Biochemist: The target is a TrmH family RNA methyltransferase from Chlamydiia, possibly a single domain of it: MFSERKFASLPYRKKHQLAGRHLQNLHEKGLQIDDDYRKMETHLTLAPLSSDFESLSDRFHLHMKEGAVSLMEHYYLVKQCDRLSTTPYLPITLYLEDLRSSFNVGSILRTVEAFRLGSVVFSEETPASDHPKVIKTSMGTAKSVPSRVGELSSLPRPWIALETAPTAPSLFTFSFPPTFSLLLGNEARGLKRSTIQQADCLLQIPLCGSKNSLNVASALAIAGAFIKNQLRSD

The starting binder is this nanobody: QLQLVESGGGLVQAGGSMRLSCAASRNADFNSIGWHRQAPGKQRELVAKILLGEPFYADSVKGRFTISRDNTKNTVYLQMNSLKVEDTAVYYCAAWERSGSGPYWGQGTQVTVSS

Predicted starting complex, target first:
Amino acid sequence: MFSERKFASLPYRKKHQLAGRHLQNLHEKGLQIDDDYRKMETHLTLAPLSSDFESLSDRFHLHMKEGAVSLMEHYYLVKQCDRLSTTPYLPITLYLEDLRSSFNVGSILRTVEAFRLGSVVFSEETPASDHPKVIKTSMGTAKSVPSRVGELSSLPRPWIALETAPTAPSLFTFSFPPTFSLLLGNEARGLKRSTIQQADCLLQIPLCGSKNSLNVASALAIAGAFIKNQLRSD
Amino acid sequence: QLQLVESGGGLVQAGGSMRLSCAASRNADFNSIGWHRQAPGKQRELVAKILLGEPFYADSVKGRFTISRDNTKNTVYLQMNSLKVEDTAVYYCAAWERSGSGPYWGQGTQVTVSS
């Protein structure tokens, strides 16, 4: 419950953090700018916000900047143009082995939903789709993507490991079967050696820069786009 | 289409040796190629494979079995030494090409180890 007196007593940065989160909540719920936000505006000596999305987005970024929230921690406002999809998920299983970052997991789930890539299996150590930070970072897709916690042994064959290995063939020349499991590894060490040895195939995304690996969410985005394009349903 | 044909199975006494062969119908570049087996009443299990040139063995056969490849004959071998009754199974060759084509399975060859 908003208290104008309590808000007025907050430090400058906290006022902006609260105001920015309040705007984000209104936007995510499809609600109009409310009286509580208008009071926050007045206390912060800001011009009355207009209701168009560009003004809302600019004001939100102002609040995050003045609240000293880093760019990497910013919540992006997304236009309210989501649509219903009835496209079935591909018969592909994605195994997330010991991922540590709920941000990476949420980003992966958003990608899986966007391309209807398949279902997701979380190892015991991976933050799963019921984790609050995963729900937030997936933009709600954690609830719609088919998923479970499960062991490596429960995955349907073939197992295709996406890993940094100089002798592995390129993702971009690989012909995917219509059904398979794609294995994705830990942010620091990749897949366990025992997991790699049990895989039916190894693949890499060839890199030509100075770094020897990609962020796992980025690797999935690249692989997912390629797989969807190659296996496109009629 | 790649075809795999197993040969070399049969009856052998416990403690004996046998070599299985898997001939590929063409010269192919493999992501993985190897051997699985299925004993009566059991699920098919990996025995040995070559994954991007590196051999891997199930724990039950380490030190007794050796997988090798002769690229000039498009053939993969499984040398089985110190055979046990527990090694009795149908042995299947399986392969996956580097291009992603596969999996390809042979029809299997019976290995029977008698006491």

How does it sit?

Structural biologist: All structures and effects here come from computation, not experiment. Numbering runs sequentially along each chain, without an antibody scheme.

The nanobody hydrogen-bonds to the target's backbone: Asn31 and Ser32 in CDR1 reach Leu202 and Asp200, respectively; Lys49 in CDR2 reaches Gln197 and Ala199; and Arg98 and Ser99 in CDR3 reach Thr167 and Ser175. Binder Leu51, Leu52, Phe56 and Trp96 add packing.

Biochemist: What does threonine in place of Ser99 do?

Structural biologist: Predicted affinity rises, and this variant becomes the parent sequence, the base for further edits. Both residues make the same backbone-to-backbone hydrogen bond with target Ser175, so the contacts don't explain the gain.

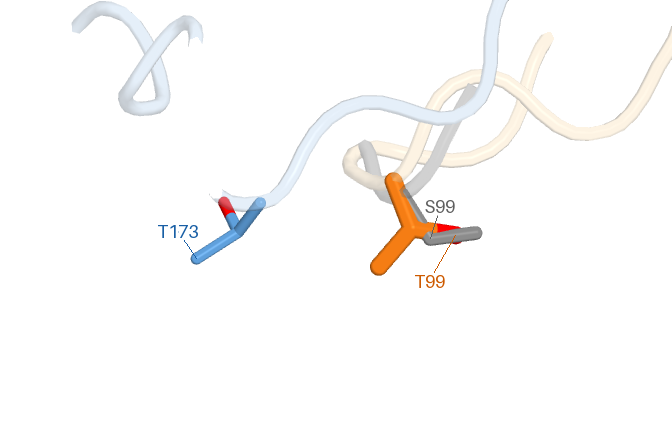
Threonine in place of Ser99 near target Thr173, with the old side chain gray, the new one orange and target residues blue. In every panel, a dashed line is a polar contact in that particular model; the text goes by what most predictions agree on, which may be fewer bonds.

Biochemist: And tyrosine in place of Leu52?

Structural biologist: That is expected to hurt, so leucine stays. Leucine rests against target Ala168, Pro169 and Leu202. Tyrosine gains packing and a hydrogen bond at target Thr167 but leaves Leu202. Binder Leu51 picks up target Cys201, while binder Lys49, Trp96 and Arg98 lose their respective contacts with Gln198, Pro177 and Thr167. The ring may fit this nonpolar patch less well.

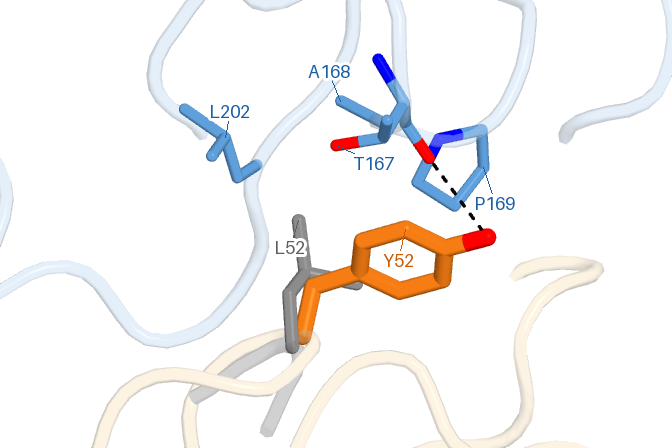
Tyrosine in place of Leu52, with target Thr167, Ala168, Pro169 and Leu202.

Biochemist: What about arginine in place of Ser32?

Structural biologist: Predicted affinity falls sharply. Serine hydrogen-bonds to the backbone of target Asp200, whereas the variant cannot be placed reliably. Arginine may be too long for such a close approach, even beside an acidic residue.

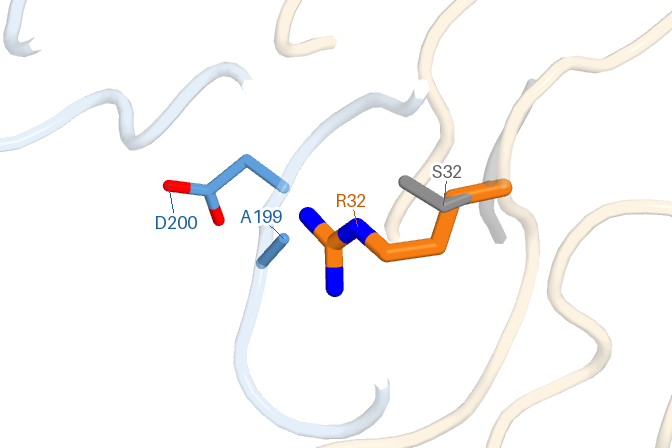
Arginine in place of Ser32, with target Ala199 and Asp200.

Biochemist: Lysine in place of Leu52?

Structural biologist: It is computed to be strongly unfavorable, and the binding arrangement becomes uncertain. Leucine covers target Ala168, Pro169 and Leu202, whose nonpolar side chains probably offer nothing to compensate for burying a charge.

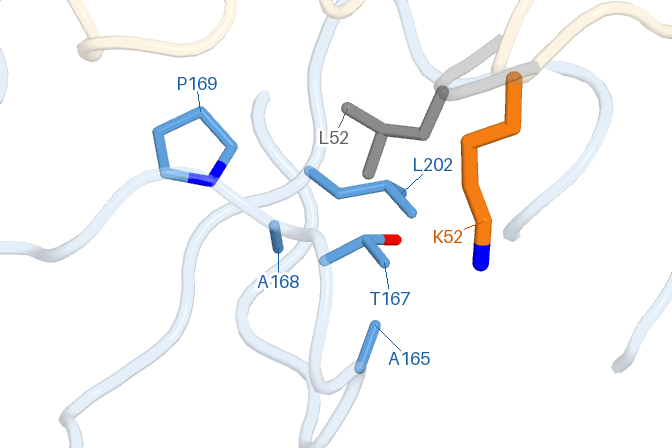
Lysine in place of Leu52, with target Ala165, Thr167, Ala168, Pro169 and Leu202.

Biochemist: How does valine in place of Lys49 fare?

Structural biologist: It is predicted to be very harmful. In the parent sequence, lysine hydrogen-bonds to the backbone of target Gln197, Gln198 and Ala199, apparently capping the carbonyls at a helix end. Valine's side chain cannot donate such bonds, a likely cause, though there is no dependable model of this complex.

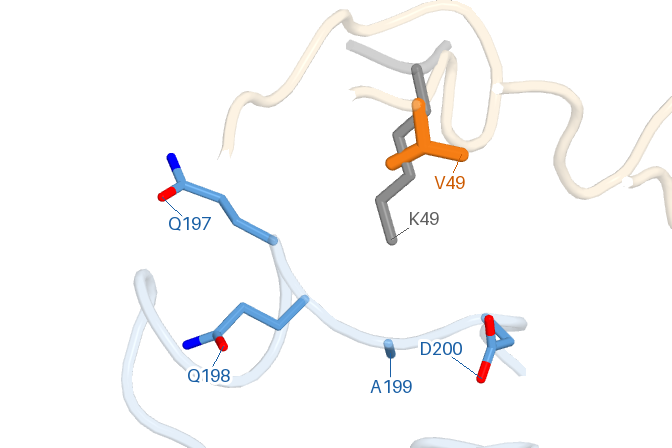
Valine in place of Lys49, with target Gln197, Gln198, Ala199 and Asp200.

Biochemist: And phenylalanine in place of Leu51?

Structural biologist: Predicted affinity falls steeply. Leucine touches target Leu202; phenylalanine also reaches Ile196 and Cys201, but binder Lys49 loses its bond to target Gln198. The bulkier ring may shift the neighboring lysine, so broader packing need not mean a better fit.

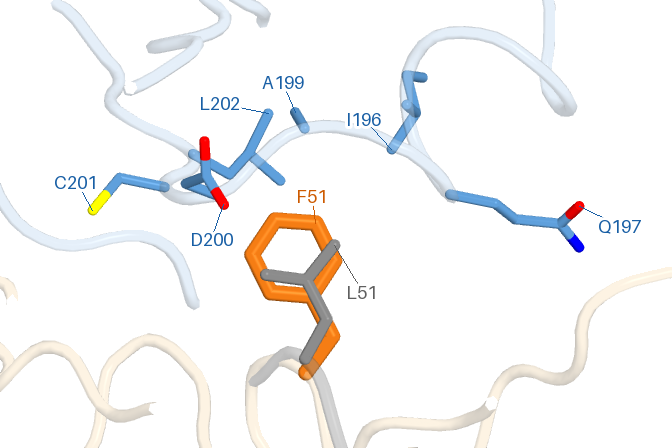
Phenylalanine in place of Leu51, with target residues including Ile196, Cys201 and Leu202.

Biochemist: What happens with methionine in place of Gly100?

Structural biologist: It is expected to hurt badly. Glycine only grazes target Phe174 and Ser175, and the variant has no trustworthy placement, so contacts say little. CDR3 may need a backbone shape that glycine adopts most easily.

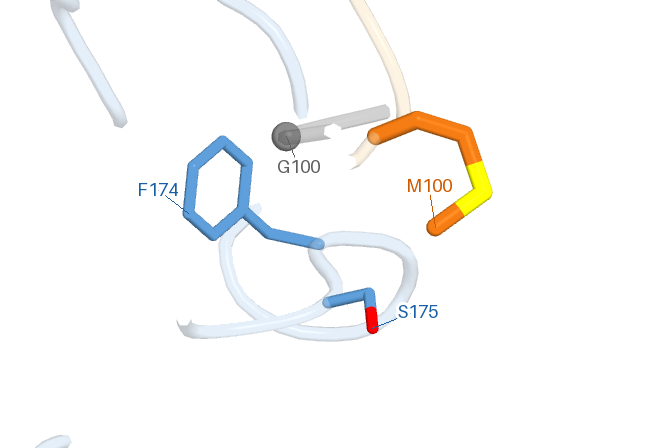
Methionine in place of Gly100, with target Phe174 and Ser175.

Biochemist: Leucine in place of Lys49?

Structural biologist: The edit is computed to be highly unfavorable, with no clear docking arrangement. Leucine is longer than valine but equally unable to replace lysine's bonds to the target backbone at Gln197 through Ala199, which suggests that hydrocarbon bulk is not enough.

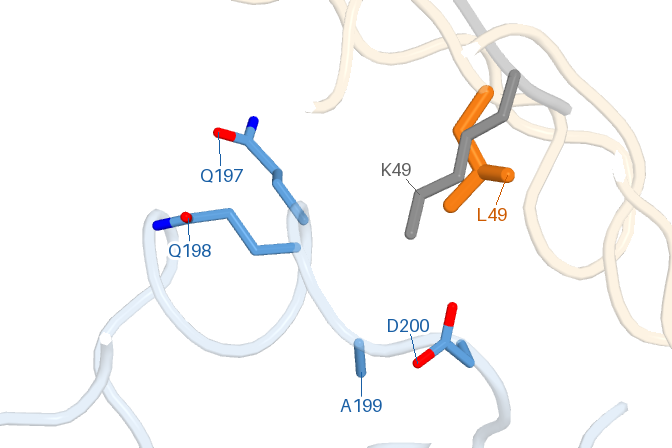
Leucine in place of Lys49, with target Gln197 through Asp200.

Biochemist: What about arginine in place of Gly100?

Structural biologist: Predicted affinity falls a long way. Like glycine, arginine hardly meets target Phe174 and Ser175. Binder Trp96 gains packing against Phe174, and binder Ser101 gains packing and a backbone hydrogen bond with Ser175. These additions don't explain the result, but a loop that needs glycine would account for both methionine and arginine.

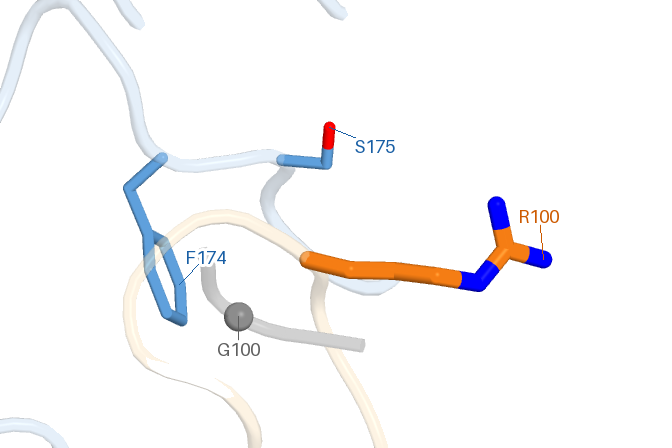
Arginine in place of Gly100, with target Phe174 and Ser175.

Biochemist: And glutamate in place of Lys49?

Structural biologist: That is predicted to be severely harmful, and no convincing complex emerges. A carboxylate would probably repel the target backbone carbonyls that lysine engages. Together with valine and leucine, it points to a need for a positively charged hydrogen-bond donor.

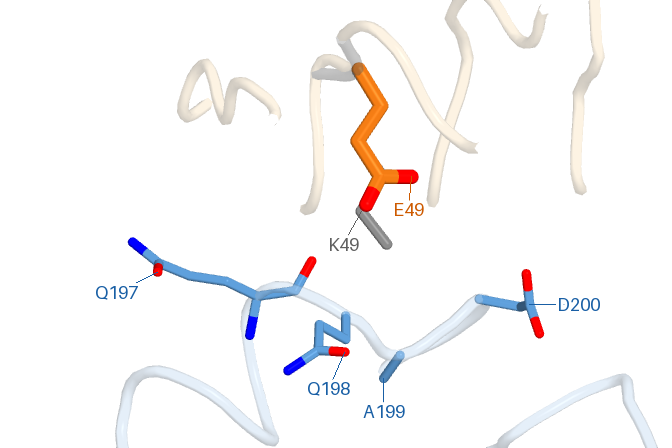
Glutamate in place of Lys49, laid onto the parent sequence's pose, with target Gln197 through Asp200.

Biochemist: Aspartate in place of Asn31?

Structural biologist: It is expected to hurt greatly. Asparagine lies against target Cys201 and hydrogen-bonds to the backbone of Leu202. The variant's position is unresolved, but aspartate has nearly the same shape, so the lost amide donor or the new charge near target Asp200 may be responsible.

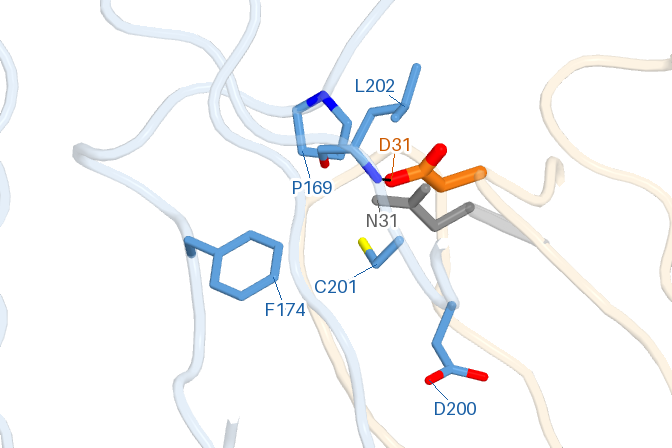
Aspartate in place of Asn31, with target Pro169, Phe174, Asp200, Cys201 and Leu202.

Biochemist: How about lysine in place of Thr99?

Structural biologist: It is predicted to be harmless but no real help, so the parent sequence keeps threonine. The bond to target Ser175 persists. It uses only main-chain atoms, which probably explains why such different side chains are tolerated.

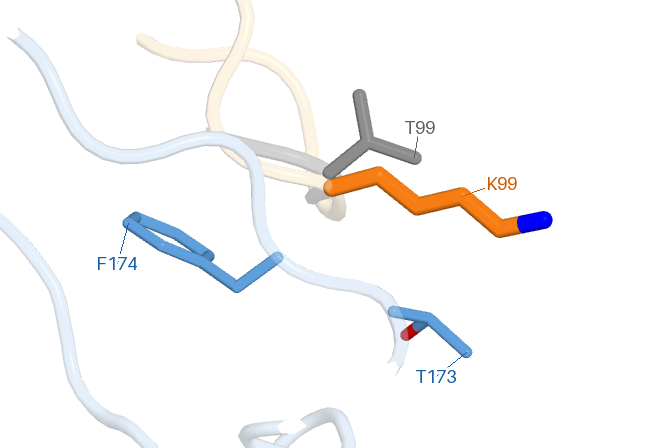
Lysine in place of Thr99, with target Thr173 and Phe174.

Biochemist: And valine in place of Leu52?

Structural biologist: Predicted affinity rises, and valine joins Thr99 in the parent sequence. It keeps leucine's contacts with target Ala168, Pro169 and Leu202 and adds Thr167. Elsewhere, the gains and losses match those seen with tyrosine, so they cannot explain the opposite outcomes. A compact, uncharged side chain that still touches Leu202 seems to suit the patch.

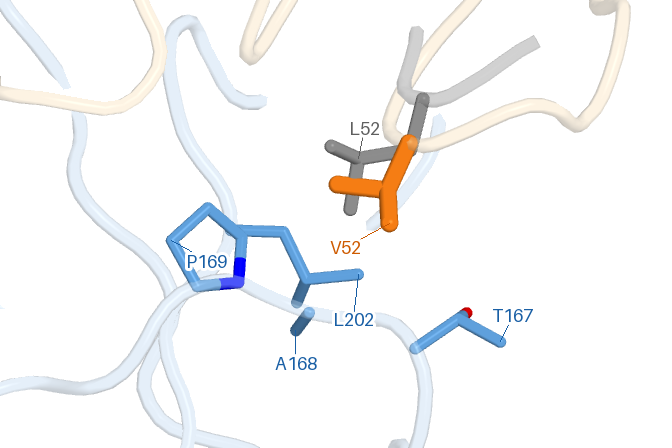
Valine in place of Leu52, with target Thr167, Ala168, Pro169 and Leu202.

Biochemist: What does asparagine in place of Arg98 do?

Structural biologist: It is computed to be favorable and is carried forward. Arginine's bond to target Thr167 is already absent in the parent sequence. Asparagine preserves the packing against target Pro169, while binder Val52 loses its own contact there. The contacts offer no clear reason; perhaps a shorter side chain costs less to hold still.

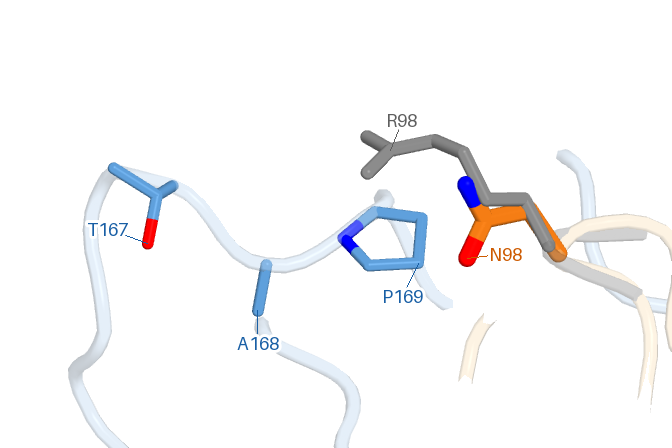
Asparagine in place of Arg98, with target Thr167, Ala168 and Pro169.

Biochemist: Which design comes out best overall?

Structural biologist: The one combining Val52, Asn98 and Thr99, with a confidently modelled interface and predicted affinity far above that of the start: QLQLVESGGGLVQAGGSMRLSCAASRNADFNSIGWHRQAPGKQRELVAKILVGEPFYADSVKGRFTISRDNTKNTVYLQMNSLKVEDTAVYYCAAWENTGSGPYWGQGTQVTVSS

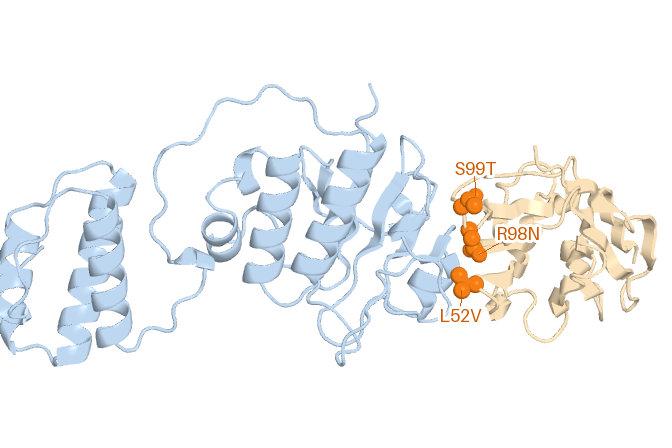
The final complex, with the target pale blue, the binder pale orange and side chains that differ from the start as orange spheres.

Biochemist: So what does this target want from a binder?

Structural biologist: The predictions favor hydrogen bonds to its backbone between Gln197 and Leu202, supplied by the binder's Asn31 amide, small Ser32 and long, positive Lys49. Beside these, they favor modest aliphatic side chains, binder Leu51 and Val52, around target Leu202. The final model also has binder Phe56 against target Arg193 and Gln197, binder Glu54 in a salt bridge with Arg193, and binder Trp96 against target Pro158, Asp200 and Cys201, though no variant tests those positions.

In CDR3, the predictions favor asparagine at 98, threonine or lysine at 99, and glycine at 100. They argue against replacing Lys49 with a nonpolar or acidic residue, putting aromatic rings at 51 or 52, and introducing charge at 31, 32 or 52.